Biochemist: The target is a LEA type 2 family protein from Pseudomonas: MSACTLVLRSIGLLSLLGLTGCATWFTGNYQDPQVHLVKVEVVKANMLQQRLILRFRIDNPNGRSLPVRGLSYSVRLEDMLLTEGDASDWFSVAANSGEYYELPVRTNLWQHARELSRLLKHPERAIRYELRGELRTGVLFGHDVVLNHTGVIDARGLSGR

The starting design is an 81-residue minibinder: DEARRIAAKFRPFSRFFERMRREFRENFGDDADDDDGSDDDDDDDDDDAAAFRAFALAFFLLILIIDPPDDADFEIRFDDD

In silico complex, binder last:
């Protein structure tokens, strides 16, 4: 008698927990989108201007459509801004889906050529970099996803083969 | 081995580097009437080559930092205006 009653109560509790979990998933669990670079296109390349188009894939892991209002992207090496871009093209990424976003960027490589040569002459120094991106999401209440990644490159590995 | 993998990642950019080298020579080679008759003549040529190598390094570091996937599509199109 008691064993059957206990089993029925356990099944009921597990079902209730399952239902509650599903509702939580549908109503409140936001996850930031994932942004991956999938293509690099050099559109204009001469001594004065180097313009690239970066194609990103934006994966929306949420169960709701994700509005995107724009993307900004920059790369710094020490204090040198190597490239930057900002685009405000609006689009939506469907639930549990991915879309592509093209970002035009400008490069400032020639502005820093002399400083970069100087870094190579000091291979004992680690070179710090910062990759910063901001994916602007949301319509009424903006939810900006900041993608900030910093790291260090060993200059000895670059100059010595 | 890592060097080979990195080199393969940059193989599609070889035409980009050749075009940039050509553009570099055109903009600095137009000083061919110059003269570099200054006091330290040899340094100027070395500086120009070093500038191009720094440009190539900067682009190399940019791609390395961006870290595109191994199967990323790289397309290079020059503006021939």
């Amino acid at each position: 008698m008691s064993a059957c009653t206990l089993v029925l109560r356990s099944i009921g509790l597990l079902s209730l927990l399952g239902l509650t979990g599903c509702a939580t998933w549908f109503t409140g669990n936001y996850q930031d989108p994932q942004v991956h670079l999938v293509k690099v296109e050099v559109v204009k390349a001469n001594m004065l201007q180097q313009r690239l188009i970066l194609r990103f894939r934006i994966d929306n892991p949420n169960g709701r459509s994700l509005p995107v209002r724009g993307l900004s992207y920059s790369v710094r090496l020490e204090d040198m801004l190597l490239t930057e871009g900002d685009a405000s093209d609006w689009f939506s990424v469907a639930a549990n889906s991915g879309e592509y976003y093209e970002l035009p960027v400008r490069t400032n490589l020639w502005q820093h050529a002399r400083e970069l040569s100087r870094l190579l002459k000091h291979p004992e120094r680690a070179i710090r970099y910062e990759l910063r991106g901001e994916l602007r999401t949301g319509v009424l209440f903006g939810h900006d996803v900041v993608l900030n990644h910093t790291g260090v490159i060993d200059a000895r590995g670059l100059s010595g083969r | 081995d890592e060097a080979r993998r990195i080199a393969a990642k940059f193989r599609p950019f070889s035409r980009f580097f050749e075009r940039m080298r050509r553009e570099f020579r055109e903009n600095f080679g137009d000083d061919a009437d110059d003269d570099d008759g200054s006091d330290d003549d040899d340094d100027d040529d070395d500086d120009d080559a070093a500038a191009f190598r720094a440009f190539a390094l900067a682009f190399f570091l940019l791609i390395l930092i961006i870290d595109p996937p191994d199967d990323a599509d790289f397309e290079i199109r020059f503006d021939d205006d």

Where is the site?

Structural biologist: It spans the target's strand from L37 to N46 and a largely hydrophobic surface that includes V75, L109 and Y129. The starting design has no reliable placement there. All structures and binding outcomes here are computed estimates, and none has been measured.

Biochemist: What do the binder substitutions I66F and D73E do?

Structural biologist: Predicted affinity increases, and the binder settles into a defined position. F66, on its third helix, rests against target L37, L54, F56, Y73, V75 and L131, a greasy pocket suited to an aromatic ring. E73, on the binder's strand, forms backbone hydrogen bonds with target V38 and V40 and a salt bridge with K39. Neither substitution can take sole credit. This becomes the working design.

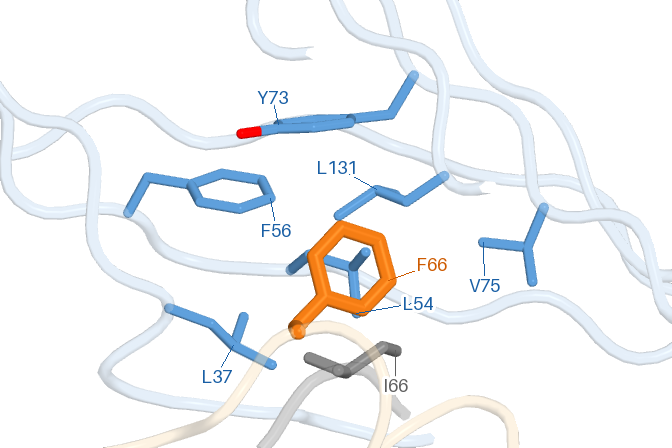
I66F beside target L37, L54, F56, Y73, V75 and L131, with the old side chain gray, the new one orange and target residues blue. Only one of the repeated predictions is pictured each time, with dashes for its possible hydrogen bonds; the text goes by what most predictions agree on, which may be fewer bonds.

Biochemist: And D45E?

Structural biologist: Predicted binding is essentially unchanged. Neither acid at this third-helix position makes lasting contact with the target, so the working design keeps D45.

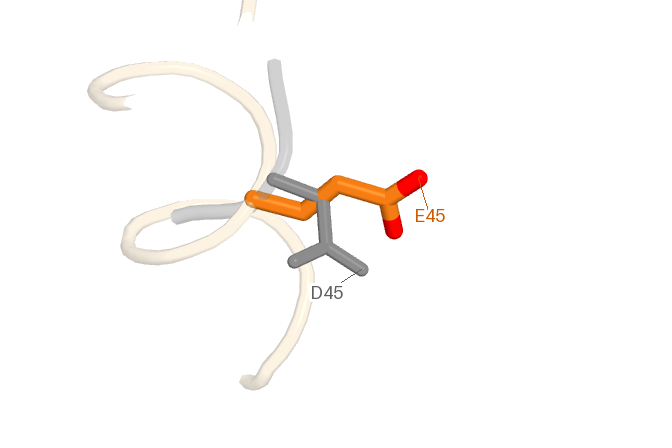
D45E, with no target residue near enough to draw.

Biochemist: What about A58Y?

Structural biologist: It is predicted to diminish binding. A58, in the third helix, lies against target L109 and L116, whereas the tyrosine variant cannot be placed with confidence. The ring probably lacks room, and alanine stays.

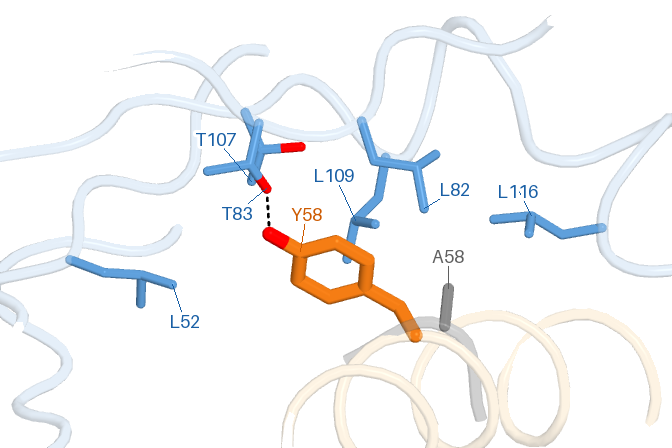
A58Y near target L52, L82, T83, T107, L109 and L116.

Biochemist: Suppose we combine A58G, E75S and D79E?

Structural biologist: Predicted binding is improved, and all three enter the working design. G58 only grazes target L82, L109 and L116. On the binder's strand, S75 keeps the backbone bonds to target V40 and V42. It gives up glutamate's salt bridge with target K39, but also removes a negative charge beside E41, which may help. Loop residue E79 now brushes target V43. Binder F59 gains target V42, while binder L57 and L61 lose L158. The individual contributions can't be separated.

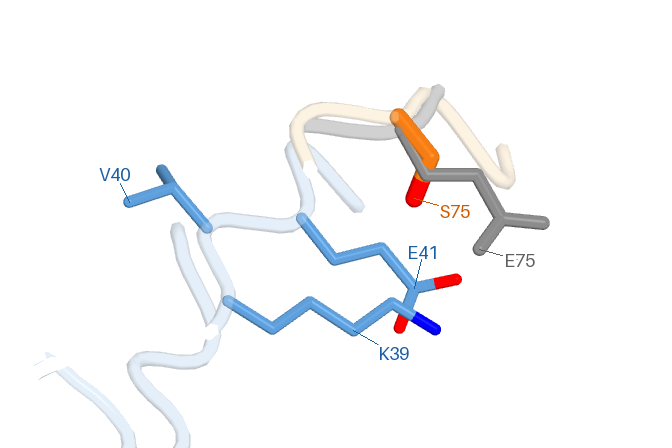
E75S with target K39, V40 and E41.

Biochemist: How do E23Y and F74L fare?

Structural biologist: Predicted affinity decreases sharply, so both are dropped. E23, in the second helix, lies against target N46 and M47, and strand residue F74 covers target V40. The variant has no dependable placement, and either the added ring or the lost one could be responsible.

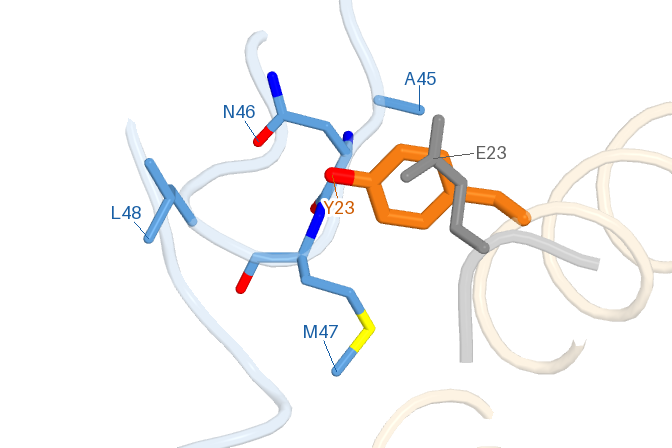
E23Y laid onto the earlier design's pose, with target A45, N46, M47 and L48.

Biochemist: What does P69A do?

Structural biologist: Predicted binding is greatly reduced, and the binder's position becomes uncertain. P69 only skims target L37, which hardly explains the loss. Proline may instead stiffen the loop between the third helix and the strand. It stays.

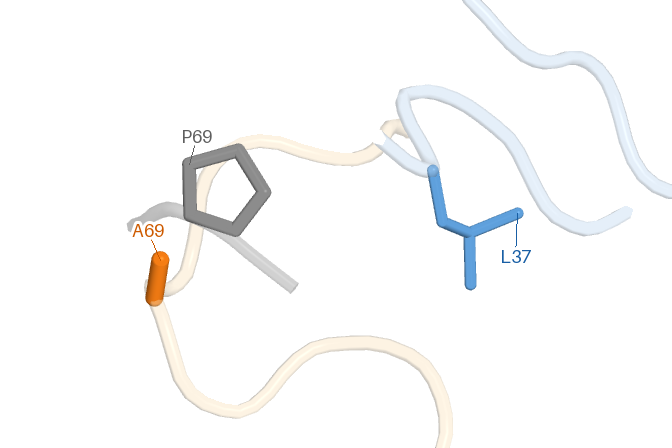
P69A laid onto the earlier design's pose, beside target L37.

Biochemist: And R19K with F74M and R77N?

Structural biologist: The set is predicted to diminish binding and is discarded. In the second helix, R19 hydrogen-bonds to the backbone of target A45, which K19 scarcely reaches. M74 still covers target V40. Just past the strand, N77 keeps the backbone bond to target V42 but trades arginine's salt bridge with E41 for a hydrogen bond. Binder F60 and I65 gain contacts, while F59, I63 and F66 lose some. Weaker polar anchoring is a plausible cause, though no substitution is isolated.

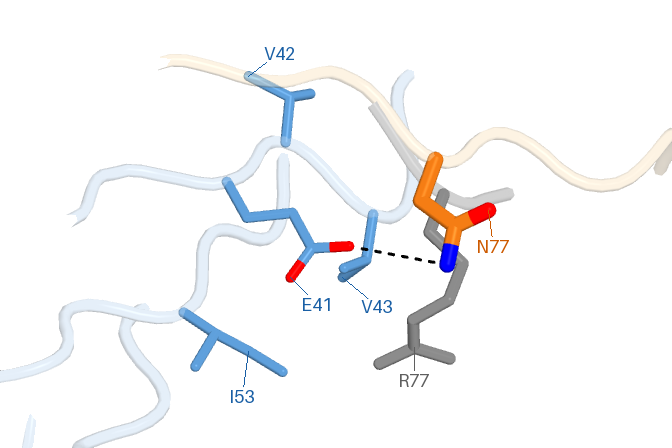
R77N with target E41, V42, V43 and I53.

Biochemist: What happens with E73A?

Structural biologist: Predicted affinity decreases steeply, and no convincing complex emerges. Alanine could still make the backbone bonds to target V38 and V40, but it cannot offer K39 a salt bridge or much surface. That suggests the glutamate side chain itself matters, and it is retained.

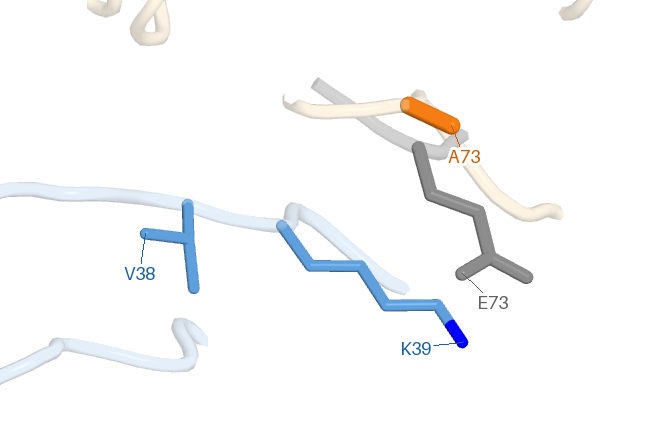
E73A beside target V38 and K39.

Biochemist: How about A72Q and E79I?

Structural biologist: Predicted binding is much reduced, with no trustworthy placement. These loop residues flank the binder's strand, A72 resting on target V38 and E79 lightly touching V43. Glutamine might crowd one end, or isoleucine might suit the other poorly. Neither is kept.

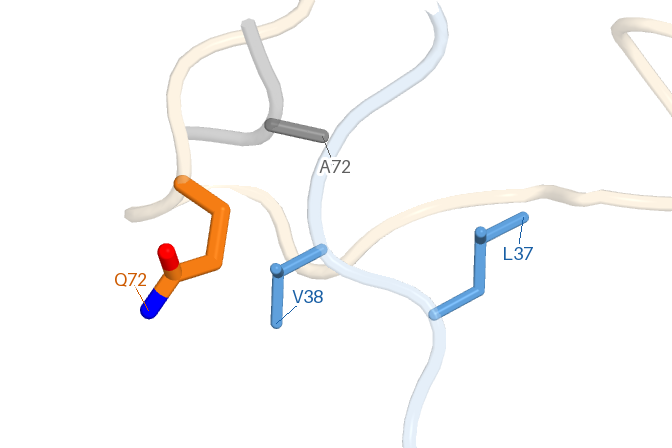
A72Q near target L37 and V38.

Biochemist: What is the result of L62Y?

Structural biologist: It is predicted to diminish binding severely. L62, in the third helix, nestles against target V75, L82 and T83, while the tyrosine variant has no clear position. A larger, hydroxyl-bearing ring probably fits this mostly nonpolar spot badly, so leucine stays.

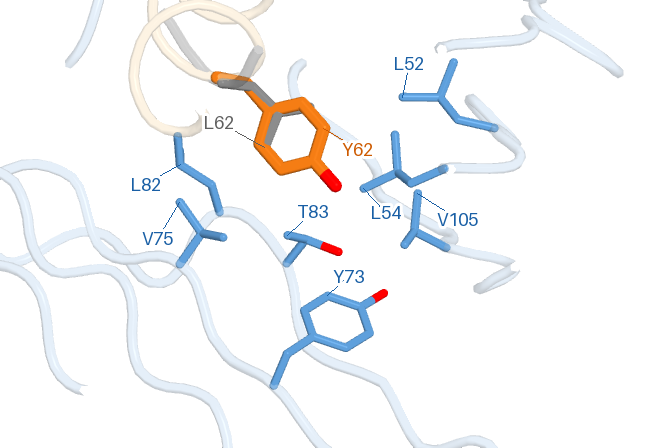
L62Y among target L52, L54, Y73, V75, L82, T83 and V105.

Biochemist: And the step with N27W and S75Q?

Structural biologist: Predicted affinity decreases, and the working design stands. In the second helix, W27 keeps asparagine's contact with target M47 and adds L48. Q75 preserves the backbone pairing and hydrogen-bonds to target K39. However, binder E73 loses its salt bridge to that lysine, and binder F78 leaves target A45. Glutamine may compete for K39, although tryptophan could also be at fault.

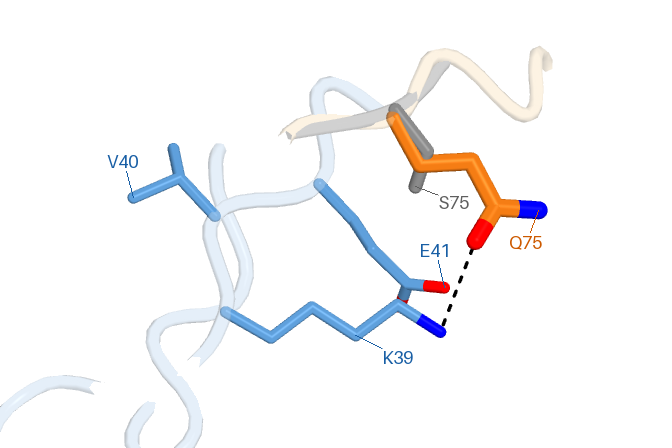
S75Q with target K39, V40 and E41.

Biochemist: What about S75P?

Structural biologist: Predicted binding is drastically reduced, and the placement becomes unreliable. Glutamate, serine and glutamine here all pair through the backbone with target V40 and V42. Proline has no amide hydrogen to donate and probably disrupts that pairing. Serine is kept.

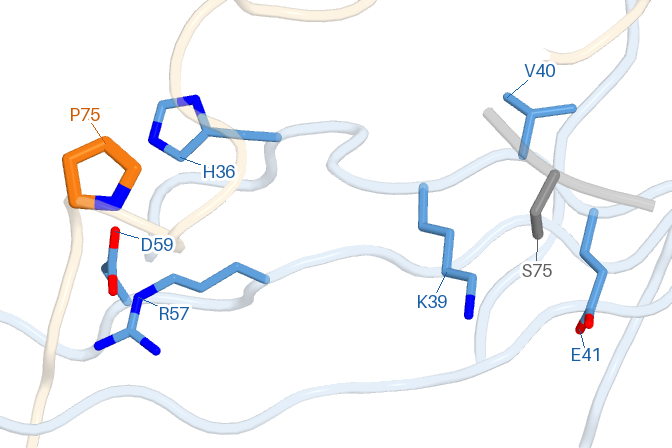
S75P laid onto the earlier design's pose, with target H36, K39, V40, E41, R57 and D59.

Biochemist: How does L61Q do?

Structural biologist: Predicted affinity decreases greatly. L61, in the third helix, sits against target L77 and I153, and with glutamine the binder finds no settled position. Burying a polar amide among those hydrocarbons is likely costly, so L61 remains.

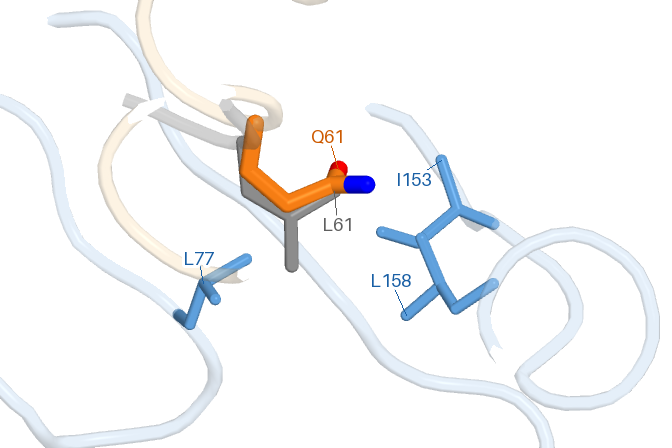
L61Q near target L77, I153 and L158.

Biochemist: And I65A?

Structural biologist: It is predicted to boost binding and joins the working design. I65, late in the third helix, touches target V75, Y129 and L131. Alanine keeps only V75 of these, but its backbone hydrogen-bonds to target H149. Binder F60, L64 and D67 gain target L158, Y129 and H149 respectively, while binder I63 and A72 lose V40 and V38. The smaller side chain may let the helix seat more comfortably.

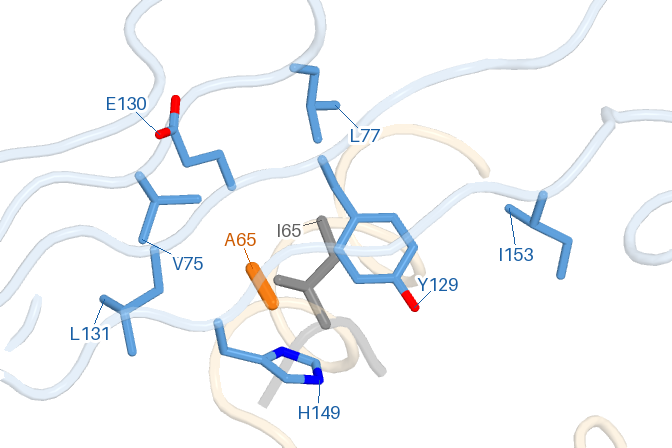
I65A with target V75, L77, Y129, E130, L131, H149 and I153.

Biochemist: What does I76V do?

Structural biologist: Predicted binding is improved, so valine is carried forward. On the binder's strand, isoleucine brushes target E41 and V42, and valine only V42. Neighbouring binder S75 gains a hydrogen bond to target E41. The strand may shift subtly, but the faint contacts of residue 76 don't explain the gain.

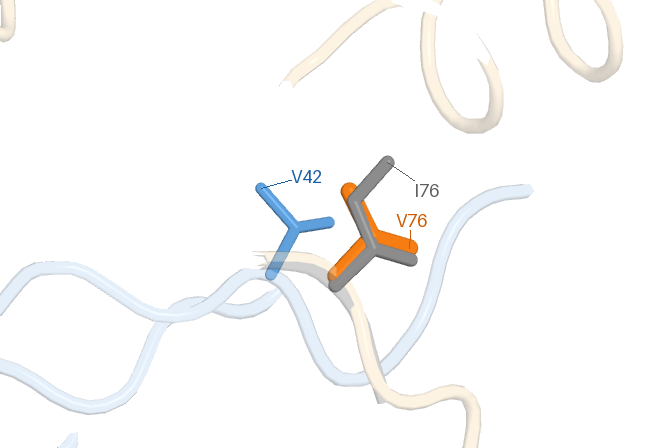
I76V beside target V42.

Biochemist: Which design is best overall?

Structural biologist: This one, which carries A58G, I65A, I66F, D73E, E75S, I76V and D79E: DEARRIAAKFRPFSRFFERMRREFRENFGDDADDDDGSDDDDDDDDDDAAAFRAFALGFFLLILAFDPPDDAEFSVRFEDD

Its predicted binding is far better than that of the start, and its interface is modelled with confidence. Binder E79 now pairs through its backbone with target V43 and forms a salt bridge with R51.

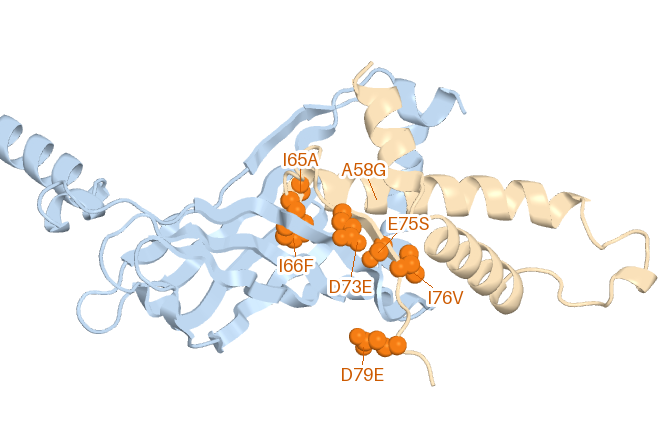
The final complex, with the target pale blue, the binder pale orange and side chains that differ from the start as orange spheres.

Biochemist: So what does this target want from a binder?

Structural biologist: The predictions favor a hydrophobic helix alongside a strand that pairs with target V38 to V43. On the helix, they favor leucines at binder 61 and 62, against target L77 and L82, and small residues at 58 and 65. F66 fills the pocket around target L54 and L131, though it is only assessed together with E73. Binder F55 and F59 add aromatic cover over target L109, and the second helix lies across target A45 to M47.

Along the strand, the favored pattern is glutamate at binder 73 for target K39, phenylalanine at 74 over V40, serine at 75, valine at 76 and arginine at 77 for E41, with proline in the preceding loop at 69. The support for F74, S75 and R77 comes mainly from combined substitutions, so it is less certain. The predictions argue against tyrosine at binder 58 or 62, a polar amide at 61, alanine at 69 or 73, and proline at 75, where the backbone has to pair with the target.